A phenylalanine on a short helix of human SETD9 is the landmark of this site, and the helix and strands of an 84-residue minibinder gather around it.

Target sequence: MPGRLLRGLWQRWRRYKYRFVPWIALNLSHNPRTLRYVPEESKDKVISDEDVLGTLLKVFQALFLNDFNKQSEILSMLPESVKSKYQDLLAVEHQGVKLLENRHQQQSTFKPEEILYKTLGFSVAQATSSLISAGKGVFVTKGLVPKGAVVSMYPGTVYQKYEPIFFQSIGNPFIFRCLDGVLIDGNDKGISKVVYRSCNGRDRLGPLKMSDSTWLTSEIHNPLAVGQYVNNCSNDRAANVCYQEFDVPAVFPIELKQYLPNIAYSYDKQSPLRCVVLVALRDINQGEELFSNYYTIVS

Starting binder: KVRITIEGSDPLKHKQIMDRAIQIALSLGGKVYIEIRVEYSGDKHTWTVKITVEGLSEEDAQRFAEQIRKIAEQLGVKVEVTIE

Folding the sequences together gives this model.
């Protein structure tokens, strides 16, 4: 019995070793942000999961409707229960297309950041950080962010415990560690980018995307999906956002999944898709940079 | 389509081939897809990296495959490269 128990523990260590050890060795090169761990008592939820879901559905629905004339192919592939939600708009869209072809082209689709502003009363974008050596940051570009608002999402490929992240983890500062050990790789370059696109292509159903891949590009369709560039707070920069974990419920509308900036690494979907939102800790004014009170470092 | 399969127990050599394959394929205008698995058999475990590159001409696919085979030979890593 002891030999079997020790062999089993050694097998678990070997699997664990290739998940974390080279990441630790390569990322502990005197970077204070990679040394910070998530405390176990960090179970802070500023808002309910229902409020997170409600906000995401509101924004994603507005993004979907903003581009509705291009969504008809996607809707045609879906059950009547989904199509019936848009039946009146489908009828107007068909008649409007005929009329517009004969009159003028005042087809106004707003930019995603304008839709965010119209929907939530504020907009965010990445830009050069106010911190001298931090590279990019995320700023409130328009409006006022009220305390408790969902202000951003942490994009990336989602790894369950023991799923292989070894190659992706080397030299990668964009790995977010959830409290239960789920990891999100928010790196928009290199192997991480290719892995995300591979999972997105795997899960695609014809024209229907099951996740958003545009956060990897210069033209982001979900303007919330910039959270990997939110910098940590410091002595000089107090935090104004926190991270909050959210599991996508099974009832999430299939036609809106195209805006989720997260995709599971494994095709086996026995666990709900984990997302991470950034939630405002106070009112945040236009022009302010976002700073998180937690930087999740994979240990 | 070009399919590359890398198997073995040395993950750093796998990373070197993956990085080079991605770099070359993207420079040729290809679309790159990757799947990574770790399989356990007794006390052994094997890393399997599957790379699929789409959108290359027949000439570019042949040249790409030859380059990958050369890199793998130099690193002492077994690869399978097929063109479809």
């Amino acid at each position: 019995m002891p030999g079997r128990l020790l062999r089993g523990l050694w097998q678990r260590w070997r699997r664990y070793k290739y998940r974390f050890v080279p990441w630790i060795a390569l990322n502990l090169s005197h970077n204070p942000r990679t040394l910070r761990y998530v405390p176990e008592e960090s179970k802070d939820k500023v808002i309910s999961d229902e409020d997170v879901l409600g906000t995401l559905l509101k924004v994603f629905q507005a993004l979907f409707l903003n581009d509705f004339n291009k969504q008809s192919e996607i809707l045609s592939m879906l059950p009547e229960s989904v199509k019936s939600k848009y039946q009146d708009l489908l009828a107007v869209e068909h008649q409007g297309v005929k009329l517009l072809e004969n009159r003028h082209q005042q087809q106004s689709t707003f930019k995603p950041e304008e839709i965010l502003y119209k929907t939530l009363g504020f907009s965010v974008a990445q830009a050069t950080s106010s911190l001298i050596s931090a590279g990019k940051g995320v700023f409130v570009t328009k409006g006022l962010v009220p305390k408790g608002a969902v202000v951003s999402m942490y994009p990336g490929t989602v790894y369950q415990k023991y799923e292989p992240i070894f190659f992706q983890s080397i030299g990668n500062p964009f790995i977010f560690r959830c409290l239960d050990g789920v990891l999100i790789d928010g790196n928009d370059k290199g192997i991480s980018k290719v892995v995300y696109r591979s999972c997105n292509g795997r899960d695609r159903l014809g024209p229907l995307k099951m996740s958003d891949s545009t956060w990897l590009t210069s033209e982001i369709h979900n303007p919330l999906a910039v959270g990997q560039y939110v910098n940590n707070c410091s002595n000089d920069r107090a935090a104004n956002v926190c991270y909050q974990e959210f599991d996508v419920p099974a009832v999430f509308p299939i036609e809106l999944k195209q805006y989720l900036p997260n995709i599971a690494y494994s095709y086996d979907k026995q666990s709900p898709l984990r997302c991470v939102v950034l939630v405002a800790l106070r009112d945040i004014n236009q022009g302010e940079e976002l700073f998180s009170n937690y930087y999740t470092i994979v240990s | 389509k070009v399919r590359i399969t890398i198997e073995g127990s040395d993950p750093l050599k796998h990373k070197q081939i993956m990085d080079r394959a991605i770099q070359i394929a993207l420079s040729l205008g290809g679309k790159v897809y990757i799947e990574i698995r770790v399989e356990y058999s007794g006390d052994k475990h094997t890393w399997t990296v599957k790379i699929t590159v789409e959108g290359l001409s027949e000439e570019d696919a042949q040249r790409f495959a030859e380059q990958i085979r050369k890199i793998a030979e130099q690193l002492g890593v077994k690869v399978e490269v097929t063109i479809e």

That phenylalanine is the target's F167, and nearby I191, V194, R197 and S198 line another target helix. All structures and effects here are computed, not measured, with each effect drawn from a comparison of predicted interfaces.

## Variant 1: K15H/W47G

The binder's K15, on helix 1, rests against target I170, while W47, on strand 3, covers target F166 and F167. What happens with histidine and glycine in their places?

Result: The predicted effect is negative, and the start remains the working design. The binder cannot be placed reliably, so its new contacts are unknown. Losing the large tryptophan ring is a plausible cause, though the edits are not separated.

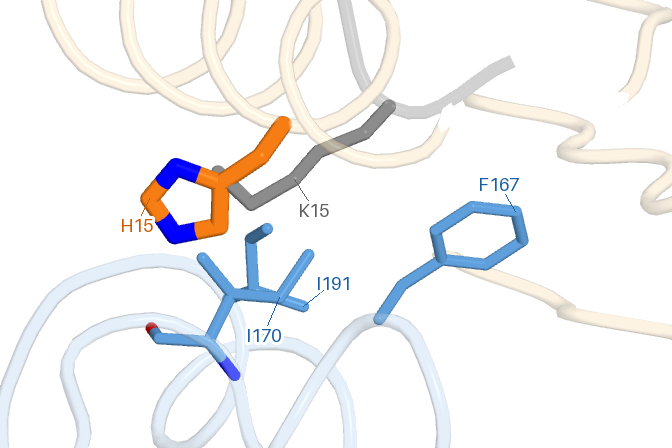
K15H, with the old side chain in gray, the new one in orange, and target F167, I170 and I191 in blue. Here and below, any dashes link polar atoms that lie close in one sampled model; the text follows the consensus of the predictions, so the two can differ.

## Variant 2: P11L/K15I

Binder P11 sits in a loop against target F166 and F167. How does the design fare with leucine there, plus isoleucine for the lysine beside target I170?

Result: It is expected to be a much weaker binder, and neither edit is kept. Again the binding arrangement is uncertain. The loop may need proline's rigidity, or position 15 may prefer a long, positive side chain.

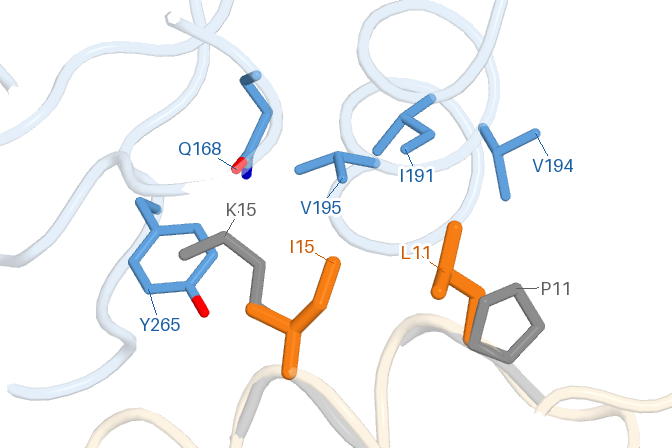
P11L/K15I, with the old binder overlaid on the new pose, near target Q168, I191, V194, V195 and Y265.

## Variant 3: K15R/K31E

Binder K15 touches target I170, whereas K31, on strand 2, has no lasting contact. What do arginine and glutamate do here?

Result: This is a predicted gain, and both edits enter the working design. R15 hydrogen-bonds to the backbone of target F167 and lies against I170 and I191, while E31 grazes target R197. Arginine's reach and the charge reversal near R197 could each contribute.

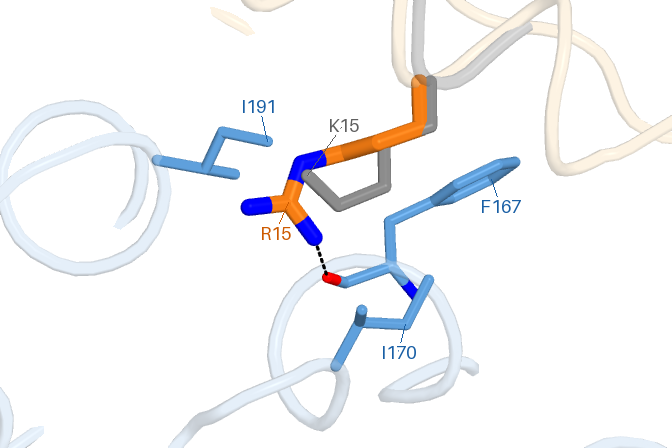
K15R beside target F167, I170 and I191.

## Variant 4: L26R

L26, on the binder's helix 1, makes no consistent contact with the target. Does a positive charge here matter?

Result: Predicted binding is essentially unchanged, so leucine stays. R26 lies near the like charge of target R197, but its flexibility may soften any repulsion.

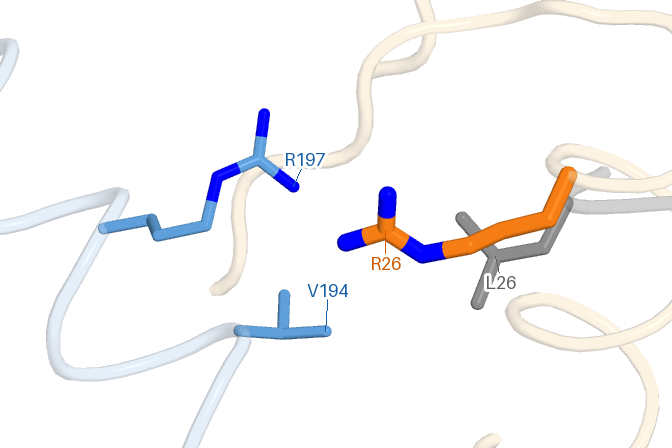
L26R near target V194 and R197.

## Variant 5: I22L

Binder I22, on helix 1, leans on target I191 and V194. What follows from swapping in its isomer, leucine?

Result: The predicted effect is neutral, and the edit is set aside. L22 keeps V194 and trades I191 for target G190, apparently an even exchange.

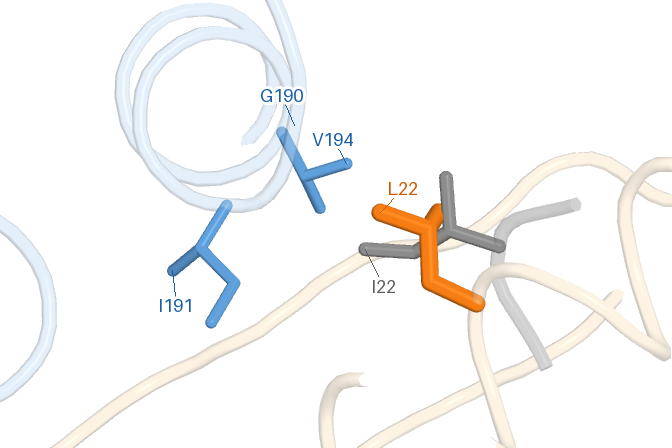
I22L with target G190, I191 and V194.

## Variant 6: L26M

Binder L26 still has no regular partner on the target. How does a longer nonpolar side chain compare?

Result: The variant is expected to bind about as well as the working design, which stands. M26 only brushes target V194, probably too lightly to matter.

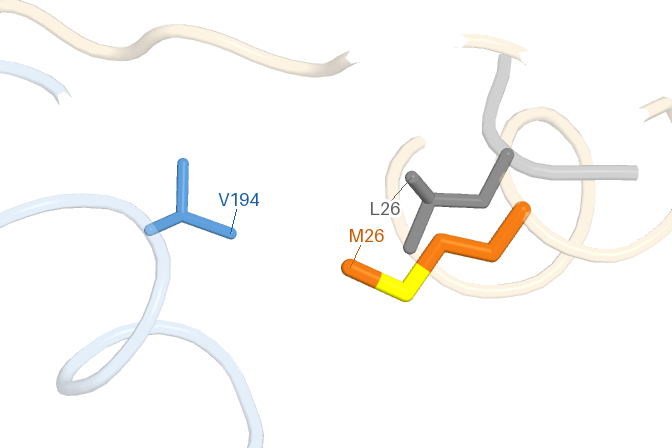
L26M beside target V194.

## Variant 7: L26E

What if the same unengaged leucine becomes a negatively charged glutamate?

Result: The variant is predicted to bind more tightly and becomes the working design. E26 makes glancing contact with target V194 and R197. Since arginine and methionine make little difference here, attraction to the positive R197 is the likely reason.

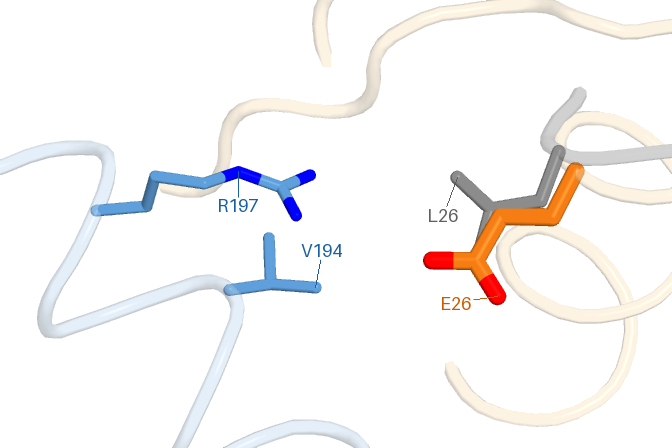
L26E near target V194 and R197.

## Variant 8: I36S

Binder I36, on strand 2, presses on target F167 and makes a backbone hydrogen bond to target Y265. What does a small, polar serine change?

Result: The predicted loss is large, and the edit is dropped. S36 retains both contacts and adds a hydrogen bond to Y265, which probably cannot repay the nonpolar bulk lost beside F167.

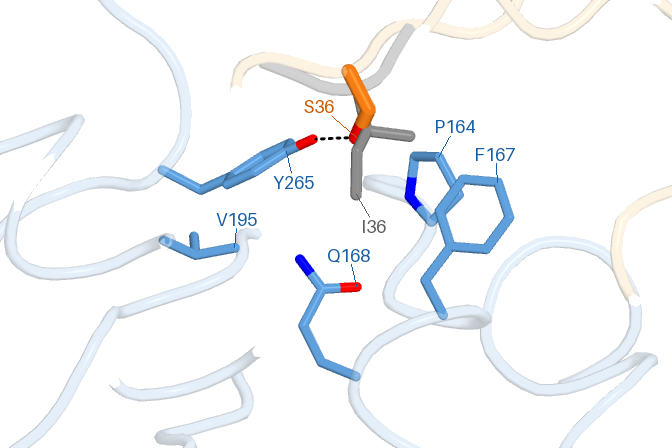
I36S among target P164, F167, Q168, V195 and Y265.

## Variant 9: H14W

Binder H14, on helix 1, also meets target F167. How does the larger tryptophan fare?

Result: The predicted effect is strongly positive, and W14 joins the working design. Its partner is still F167, so the broader, more hydrophobic ring probably buries that phenylalanine more fully.

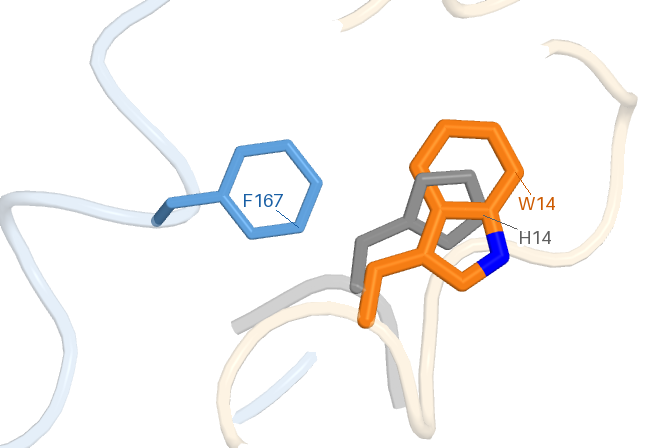
H14W at target F167, with the old binder overlaid on the new pose.

## Variant 10: M18F

One helical turn along, binder M18 spans target F167 and I191. What does an aromatic ring do here?

Result: This variant is predicted to bind far more weakly, so methionine stays. F18 touches the same residues, but binder R15 loses its packing against target I170 and I191, and binder V49 leaves F167. The rigid ring may crowd its neighbours.

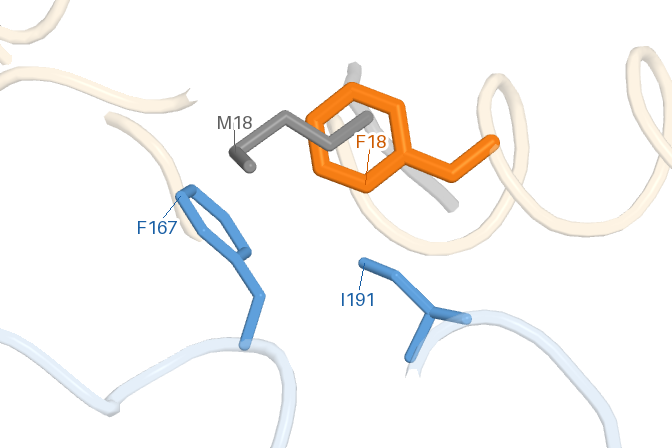
M18F with target F167 and I191.

## Variant 11: V32M

Binder V32, on strand 2, sits against target V194. What comes of lengthening it to methionine?

Result: A large predicted loss leaves valine in place. M32 still meets V194, but the salt bridge to target R197 passes from binder E26 to E31, and binder R15 and V38 lose target I191 and P164, respectively. The extra length seems to disturb the wider fit.

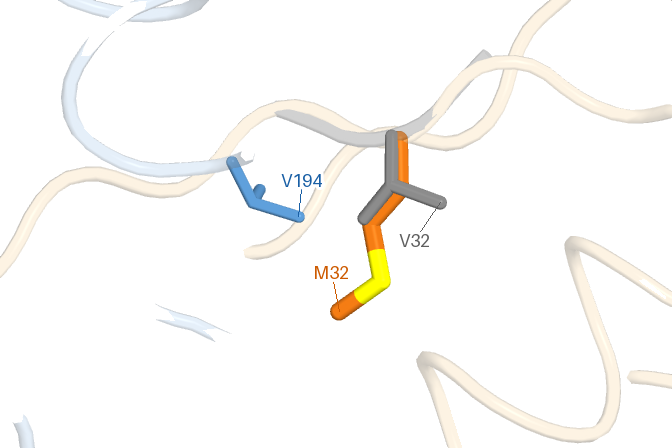
V32M at target V194, with the old binder overlaid on the new pose.

## Variant 12: D19I/Y33I

Binder D19, on helix 1, skims target I191, and Y33, on strand 2, rests on target S198. What if both become isoleucine?

Result: The variant is expected to be a weaker binder and is not kept. I19 settles against I191, while I33 only grazes target V194 and S198. The lost tyrosine contact may outweigh the new one, although either edit could be responsible.

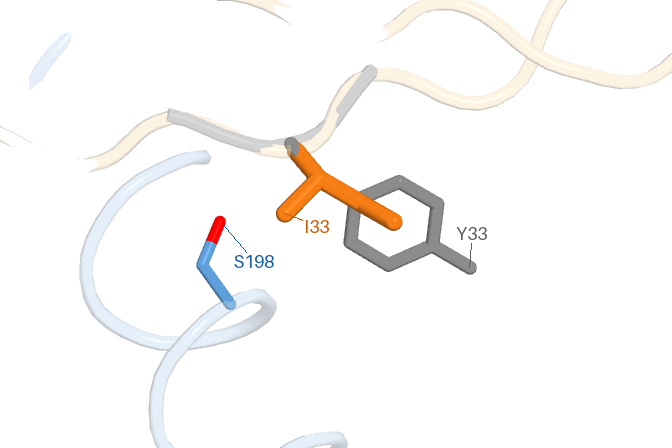
Y33I at target S198, with the old binder overlaid on the new pose.

## Variant 13: Y33T

What happens when binder Y33, lying on target S198, is changed alone to threonine?

Result: The predicted effect is negative, and tyrosine is retained. Like isoleucine, T33 scarcely reaches target V194 and S198, suggesting that short, branched side chains cannot replace the ring's broad surface.

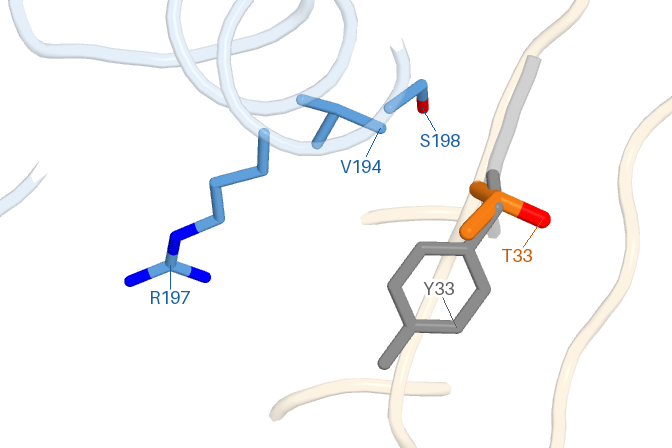
Y33T near target V194, R197 and S198.

## Variant 14: M18L

Binder M18 bridges target F167 and I191. How does leucine, similar in size but branched, compare?

Result: Predicted binding is much weaker, and the edit is discarded. L18 keeps F167 but loses I191, and the binder shifts on the target. Taken with M18F, this suggests that methionine's slender, flexible shape matters beyond its hydrophobicity.

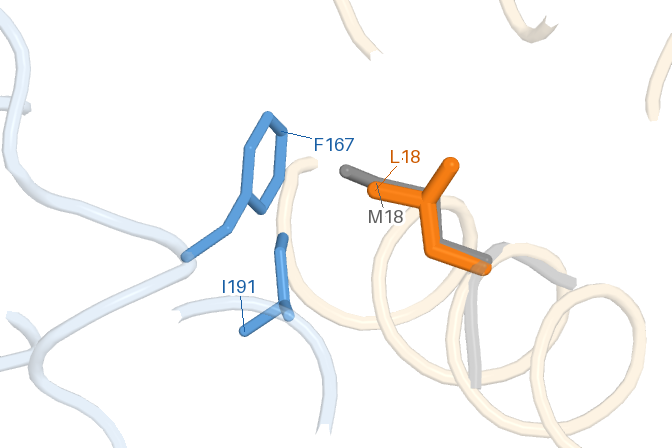
M18L at target F167 and I191, with the old binder overlaid on the new pose.

## What the predictions favor

The best design is variant 9, carrying H14W/K15R/L26E/K31E, and it is expected to be a much stronger binder than the start.

Final binder: KVRITIEGSDPLKWRQIMDRAIQIAESLGGEVYIEIRVEYSGDKHTWTVKITVEGLSEEDAQRFAEQIRKIAEQLGVKVEVTIE

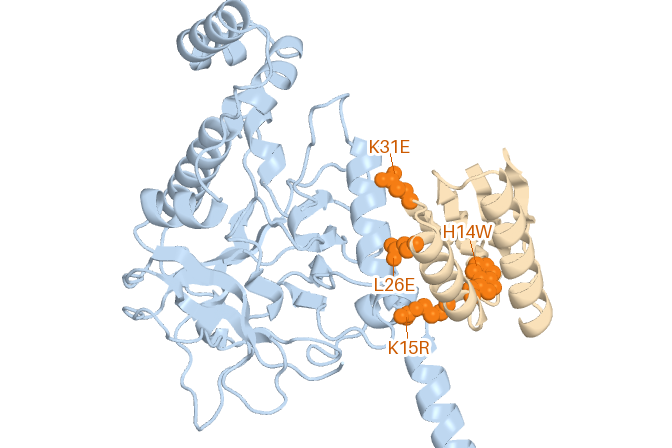
The final complex, with the target in pale blue, the binder in pale orange and side chains that differ from the start as orange spheres.

The predictions favor a hydrophobic enclosure for target F167, built from tryptophan at binder position 14, methionine at 18 and isoleucine at 36, alongside P11, W47 and V49. Binder R15, tested only together with E31, borders it with hydrogen bonds to the backbone of target F167 and I170. On strand 2, I34 and I36 add backbone hydrogen bonds to target S198 and Y265.

Along the target helix bearing V194, the binder does best with isoleucine or leucine at 22, a compact valine at 32, tyrosine at 33, and glutamate at 26 for a salt bridge to target R197. The edits to avoid are a ring or a branch at 18, extra length at 32, a short side chain at 33 and a small polar one at 36. Replacing P11 or W47 also looks risky, though each is tested only alongside an edit at 15.